Target, a biotin/lipoyl-binding protein from a Schekmanbacteria bacterium: MGYIAFHKDKEYKIDVKEVEGNKYLVELNGKKLEVDLVHSEHSLYSLIINGKSYEVNLTGRNGECSIHINGIHYSINVINEKKKAKIRRSSLEQAEGKQEIKSSMPGKVIKVLVKEGDEVNEGQGLLILEAMKMENEITSPKKGKVISIEVKEGETIEGDVKLLTIE

Starting binder, a nanobody (VHH): DVQLVESGGGVVQPGGSLRLSCVASGYIFLANELGWYRQAPGKEREKVAHIIEYYMRGYADSAKGRFTISRDESKNTVYLQMNSLRPEDTAAYYCRADYRDLGVDYWGQGTLVTVSS

Here is the predicted structure of the unmutated complex.
Amino acid sequence: MGYIAFHKDKEYKIDVKEVEGNKYLVELNGKKLEVDLVHSEHSLYSLIINGKSYEVNLTGRNGECSIHINGIHYSINVINEKKKAKIRRSSLEQAEGKQEIKSSMPGKVIKVLVKEGDEVNEGQGLLILEAMKMENEITSPKKGKVISIEVKEGETIEGDVKLLTIE
Amino acid sequence: DVQLVESGGGVVQPGGSLRLSCVASGYIFLANELGWYRQAPGKEREKVAHIIEYYMRGYADSAKGRFTISRDESKNTVYLQMNSLRPEDTAAYYCRADYRDLGVDYWGQGTLVTVSS
């Protein structure tokens, strides 16, 4: 069974196969580990990995894990690999460099709040779009400079149209 | 699977404020849309507010100027700040996360808000 774990934005690929009872064959980023796991009580687990024993306090639910080992806290998010393959990554892919701001829905541009050349901060309003009878404020995903504005006040736009670019 | 749990509902007088929270078990920053909906007795569920693609925030006319949607990705939480509450805001409030690329969406179980004089 394949999983992806995240710790401090680093991704770890994990494959787990139950061999017998409390024994598991784990592949972590291509490296094979033999793991013996016993649930002691409540949130406490005993792990043996390569002959070394660990006492683990694990809390959390549904893939969000709070783990304590030897007084050190780890926050780890785990998802099933099949589910990760289905999750769109568009919001993550636009985090660096020049970023095009698009509307996912058709609407009417009510107001443009910035000009080409303006410096903007993360979360700063860029324009107001009326879509599906709701006013939507489009905000900047990052600090940067407005490189271009492709729309005008009063203009009706279709979905997935570039509105402006931040760099 | 993603699980959504709402909290912060309760009974409040007209003009009062409440802050609703929706804690997700999965990554809310990967959802294409995060939203709050409400359903009053005898009425159909309606959208109140949304965040689309983490940067587009919209509100229904009935909520505009009084409600604010926000998110905290470090806590996997979506908020709805509700100010200047009115009796017609009385409803069950539901959180939604829509993962359009996966063709799935998830709903919370709801939290009750009652505004009574």

The starting site centers on the target's M134–T139 strand and nearby loops. The binder's CDR2 pairs backbone to backbone with target E137 and T139, while its side chains rest on target M105, M134, I138 and P141. In CDR1, binder Y27 lies against target F6. Residues are numbered sequentially along each chain, not by an antibody scheme. All structures and outcomes here are computed, not measured. Each variant is built on the best design so far, the incumbent, and compared with it.

Judged against the incumbent, the L30I+V104I variant's predicted hold is neither firmer nor looser. In CDR1, L30 only grazes target I87, whereas I30 packs against target I79. Position 104 in CDR3 makes no lasting contact either way. The binder shifts and its Y27 leaves target F6, so one hydrophobic contact may simply replace another.

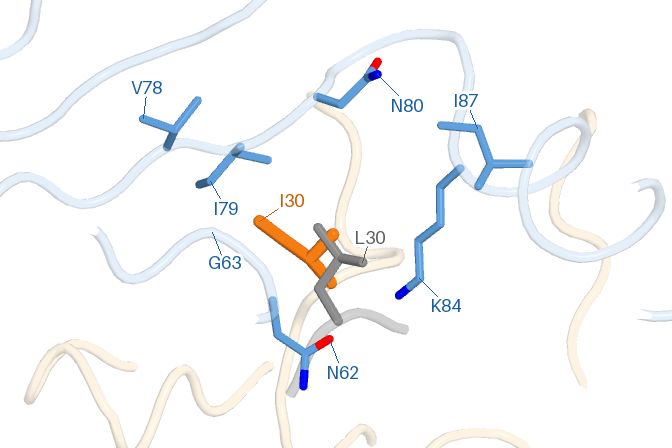
L30I near target I79, K84 and I87, with the old side chain gray, the new one orange and target residues blue. In every panel, a dashed line is a polar contact in that particular model; some don't hold up in repeat predictions, and the text doesn't count them.

The binder carrying R57K+G58L is predicted to underperform the incumbent. In CDR2, R57 pairs its backbone with target E137, and G58 lightly brushes target M134–N136. The variant has no reliable pose, so its contacts cannot be read. Leucine may crowd the strand, but the two mutations are not separated here.

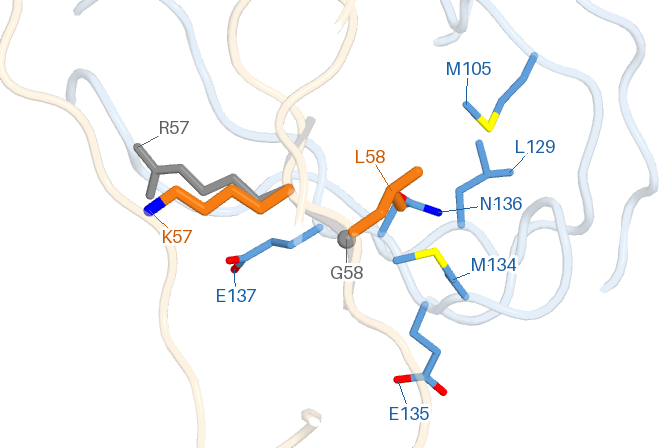
R57K+G58L laid onto the earlier pose, beside target M134–E137.

The binder is changed by F29S+L102W, with no net effect on modelled binding. In CDR3, tryptophan packs against target I79, where leucine only skimmed target K83. S29 grazes target I87, where F29 had no stable partner. The pose moves, and the added contact brings no evident gain.

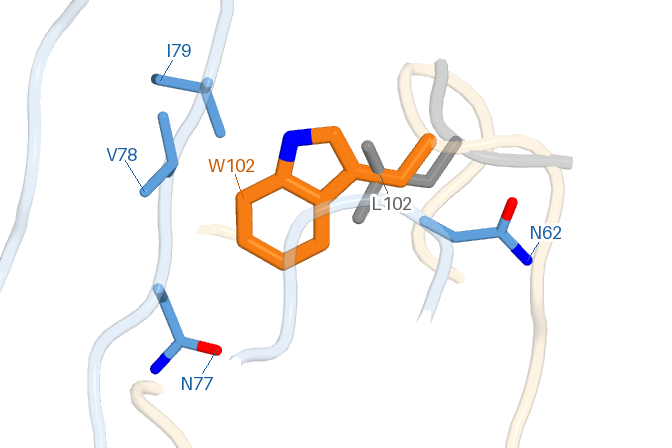
L102W near target N77 and I79, with the old binder laid onto the new pose.

What V104H produces is essentially unaltered predicted binding. Neither valine nor histidine holds a steady contact at this CDR3 position. The binder shifts and its R57 gains a salt bridge to target E137, without a discernible benefit.

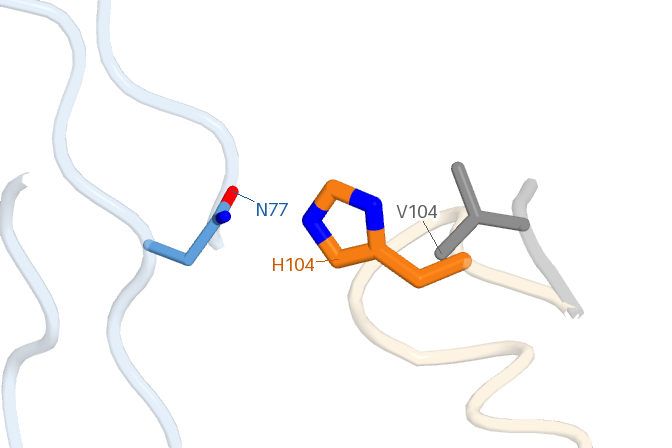
V104H near target N77, with the old binder laid onto the new pose.

D101S is neutral for computed binding. The CDR3 aspartate has only glancing contact with target K86, and serine has no steady partner, suggesting that this charge contributes little. The starting design remains the incumbent.

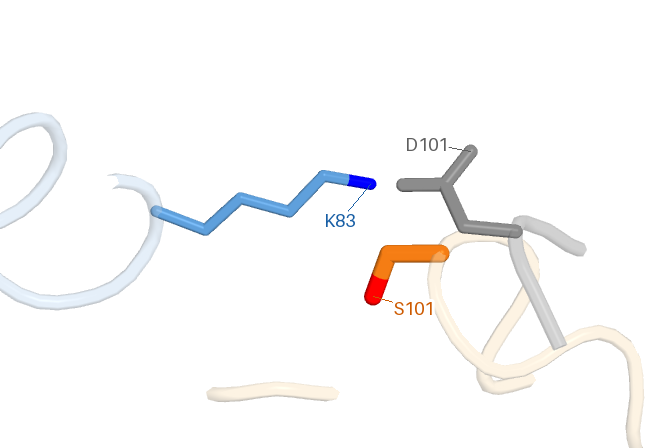
D101S near target K83, with the old binder laid onto the new pose.

Carrying G26L+F29I, the binder forms a stronger predicted interaction than the incumbent does. Both CDR1 positions previously made little or no contact. Now L26 packs against target I4, and I29 settles against A85, R88, R89 and L92 on a target helix, its backbone hydrogen bonding to R88. In the shifted pose, binder Y27 trades target F6 for E81 and K82. Aliphatic side chains suit this surface, since even arginine offers a nonpolar stem to lean on. The credit cannot be divided, and both mutations are carried forward.

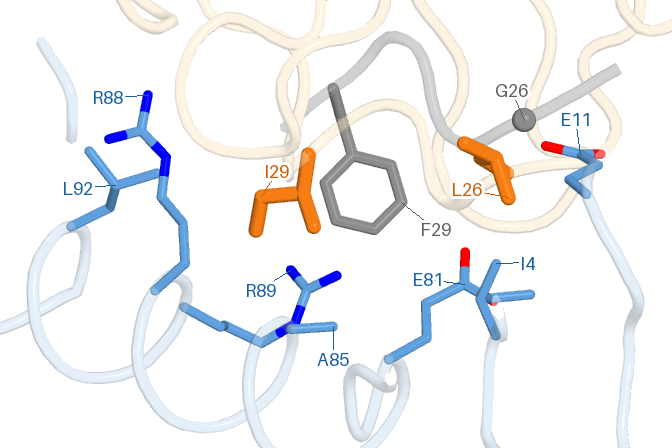
G26L+F29I with target I4, A85, R88, R89 and L92.

Against this new incumbent, the Y54W variant's modelled hold is firmer. Both CDR2 aromatics pack against target L92, but the larger indole may cover the leucine better. Neighboring binder Y55 gains target L92 and P141, giving up I138 and a hydrogen bond to the K102 backbone. Binder Y106 also reaches target E11. Y54W is kept.

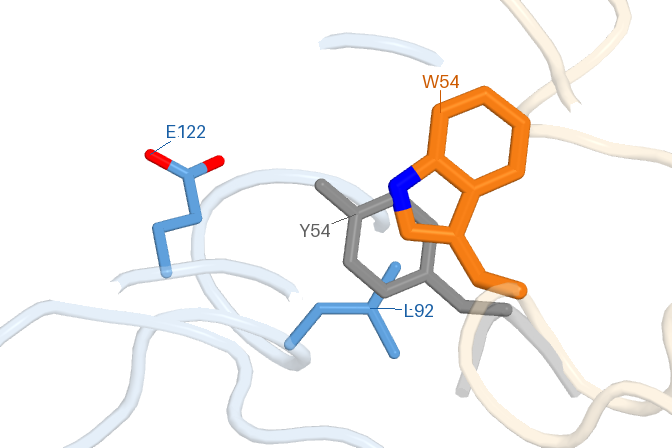
Y54W with target L92 and E122.

With Y27W, the binder is predicted to underperform the incumbent by a wide margin. Y27 lies along target E81, K82 and A85, with a backbone hydrogen bond to E81, while W27 keeps no steady contact. The pose shifts, binder L26 leaves target I4, and binder S25 loses its backbone hydrogen bond to target K13. The indole is probably too bulky for this seating of CDR1.

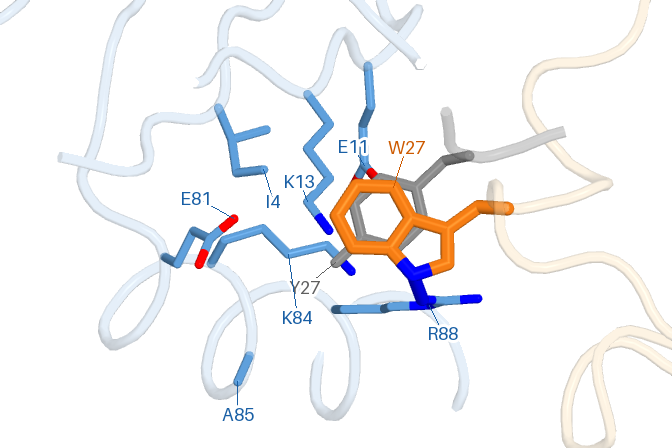
Y27W near target E81, K84 and A85.

The binder is changed by G58D, and severe impairment of predicted binding follows. Glycine sits just against target M134–N136, whereas the aspartate variant cannot be placed with confidence. Added bulk or repulsion from target E135 could be responsible.

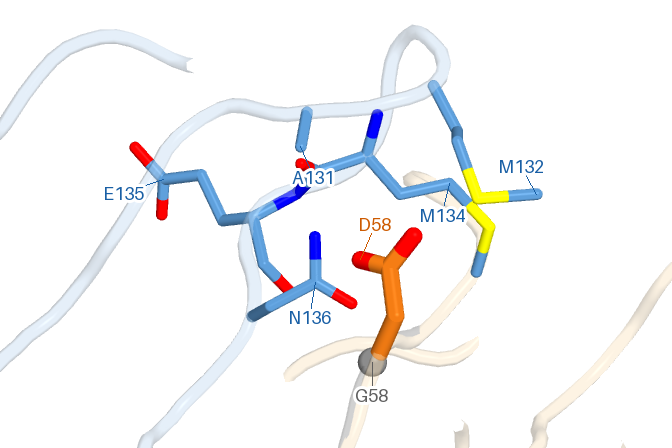
G58D laid onto the earlier pose, beside target M134, E135 and N136.

What G58K produces is far weaker computed binding, again without a dependable pose. Hydrophobic, acidic and basic replacements have now all accompanied losses, so charge alone is an unlikely explanation. Position 58 probably needs glycine's small size or backbone freedom to lie beside the target strand.

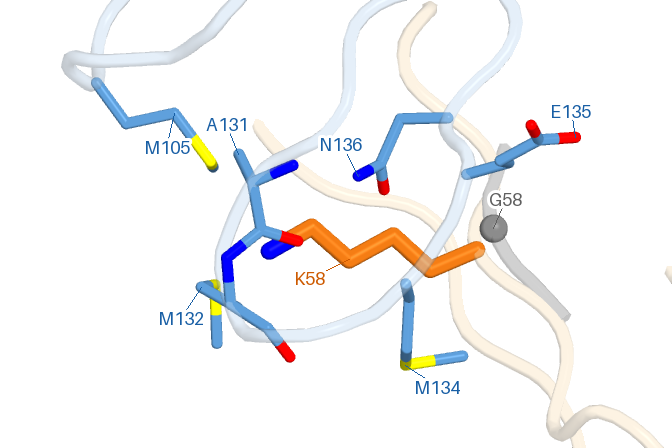
G58K laid onto the earlier pose, beside target M132 and M134–N136.

E53T+Y55Q is strongly unfavorable for predicted binding. In CDR2, threonine loses E53's salt bridge to target R88 and most of its contact with target S104. Glutamine keeps Y55's backbone bonds to target T139 but not its packing on L92 and P141. Some CDR1 contacts also disappear. Backbone pairing alone appears insufficient, though either mutation could drive the loss.

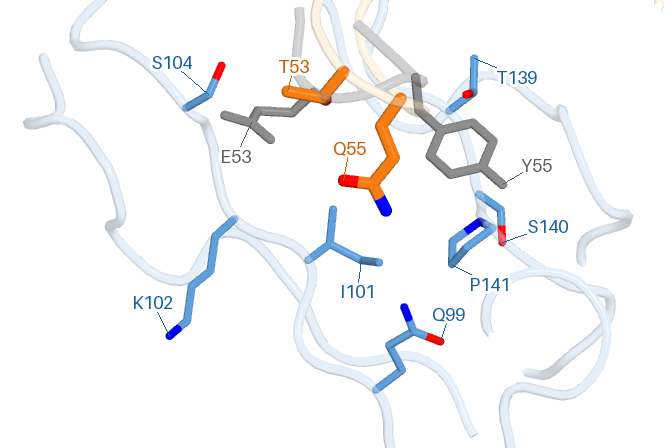
E53T+Y55Q near target S104, T139 and P141.

Carrying L26M+R57T, the binder forms a modelled interaction that matches the incumbent's. M26 retains leucine's contact with target I4 but not with E81. T57 keeps the backbone pairing with target E137 and loses the salt bridge, suggesting that the backbone matters more here than the charge. Neither mutation is kept.

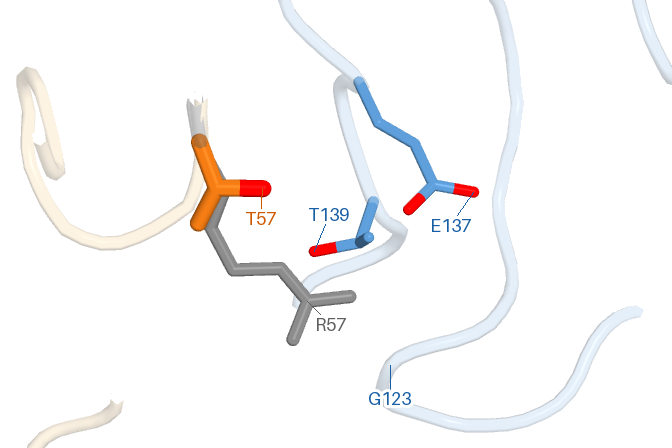
R57T with target G123, E137 and T139.

Judged against the incumbent, the L30Y variant's predicted hold is looser. Leucine packs against target K84 and A85. Tyrosine reaches target F6 and I79 and hydrogen bonds to K84, but the pose shifts, parting binder S25 from target K13 and binder L26 from target I4 and E81. The ring's new contacts seem to come at its neighbors' expense.

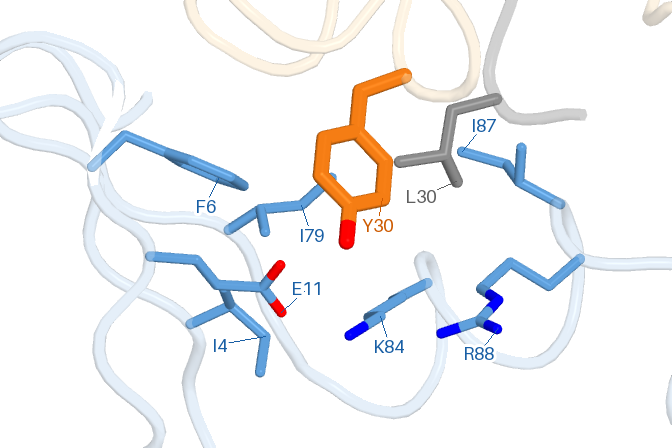
L30Y with target F6, I79 and K84.

The binder carrying Y27Q+M56I is predicted to outperform the incumbent. Q27 preserves the packing and backbone bond with target E81 while releasing K82 and A85, so a ring appears unnecessary. In CDR2, I56 keeps methionine's contacts with target N136 and I138 and exchanges M105 for S103. Binder E53 gains hydrogen bonds to target S104 and loses its salt bridge to R88. The branched isoleucine may seat the loop better, but neither mutation is tested alone. Both are carried forward.

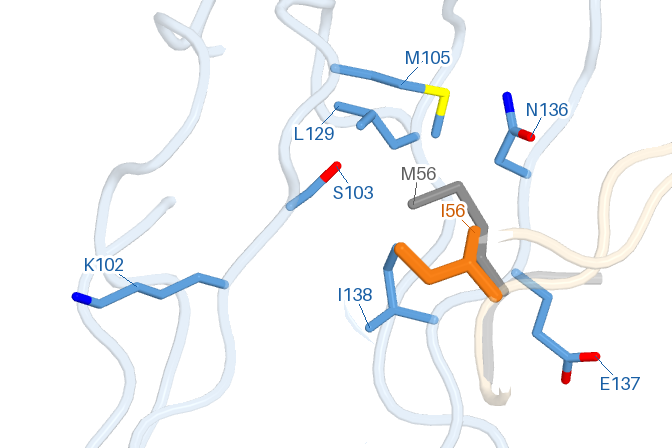
M56I with target S103, M105, N136 and I138.

The binder is changed by I29F+I56M, restoring two starting residues, and the computed result is severe impairment. F29 lands on target L58, T59 and G60, away from the helix that held I29. M56 retains target N136 and I138 but not S103. Binder positions 25–27 lose their holds on target K13, I4 and E81. This displacement suggests that phenylalanine fits the helix poorly, though the second reversion may contribute.

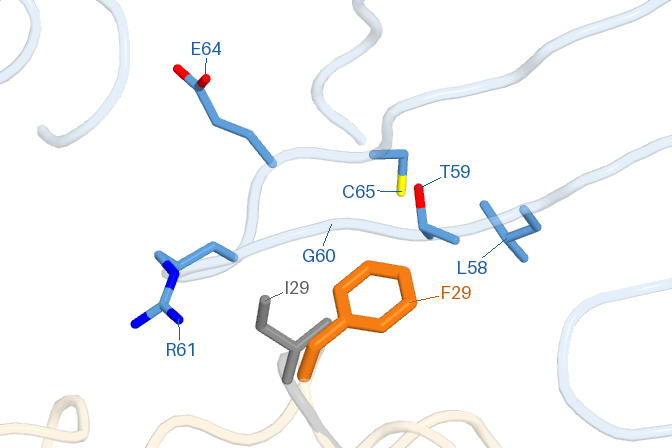
I29F near target L58, T59 and G60, with the old binder laid onto the new pose.

What L26G+W54Y produces is much weaker predicted binding. Glycine has no side chain to cover target I4, and Y54 merely brushes target P141 where W54 rested on L92. As the pose shifts, binder Y55 also leaves L92, and framework E73 loses a salt bridge to target R89. The result agrees with the earlier gain from Y54W alone, without isolating position 26.

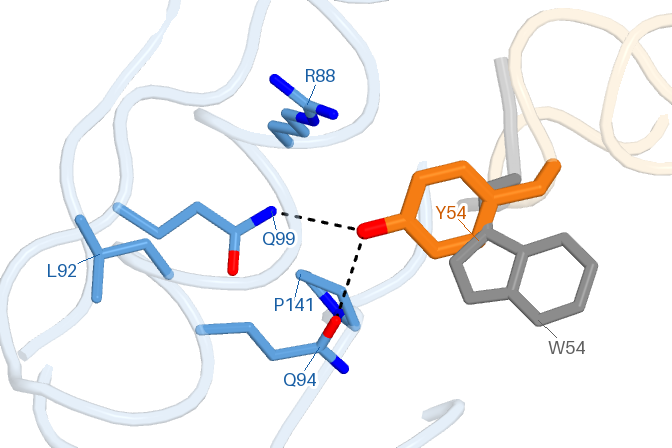
W54Y near target R88, L92 and P141.

The best design overall carries G26L+Y27Q+F29I+Y54W+M56I. It is predicted to bind far better than the start, with moderate confidence in its modelled interface.

Final binder: DVQLVESGGGVVQPGGSLRLSCVASLQIILANELGWYRQAPGKEREKVAHIIEWYIRGYADSAKGRFTISRDESKNTVYLQMNSLRPEDTAAYYCRADYRDLGVDYWGQGTLVTVSS

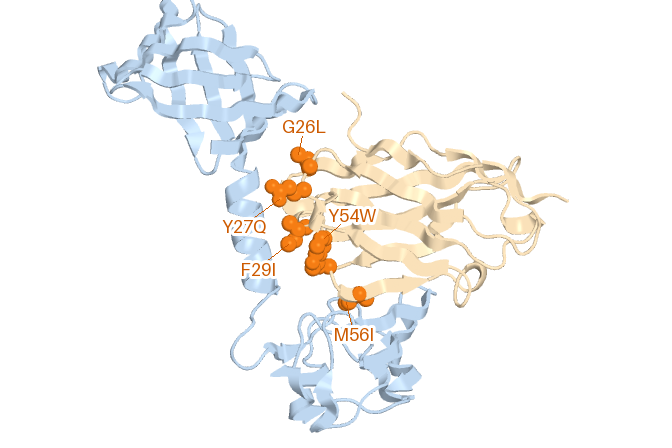
The final complex, with the target pale blue, the binder pale orange and side chains that differ from the start as orange spheres.

The predictions favor a binder that pairs CDR2 with the target's E135–T139 strand while seating CDR1 against the E81–L92 helical surface. In CDR1, they favor leucine or methionine at 26 for target I4, glutamine at 27 beside target E81, isoleucine at 29 against target A85, R88, R89 and L92, and leucine at 30 against target K84 and A85.

In CDR2, they favor glutamate at 53 for target S104, tryptophan at 54 and tyrosine at 55 around target L92, isoleucine at 56 against target N136 and I138, and glycine at 58. Position 57 appears to serve mainly through its backbone. Several of these preferences rest on paired mutations, and the CDR3 changes, tried only on the starting design, show no benefit.

The predictions argue against replacing binder G58, stripping side-chain contacts from 53 and 55 together, or introducing tryptophan at 27, tyrosine at 30 and probably phenylalanine at 29. On this target, a larger side chain seems to help only when its neighbors can stay seated.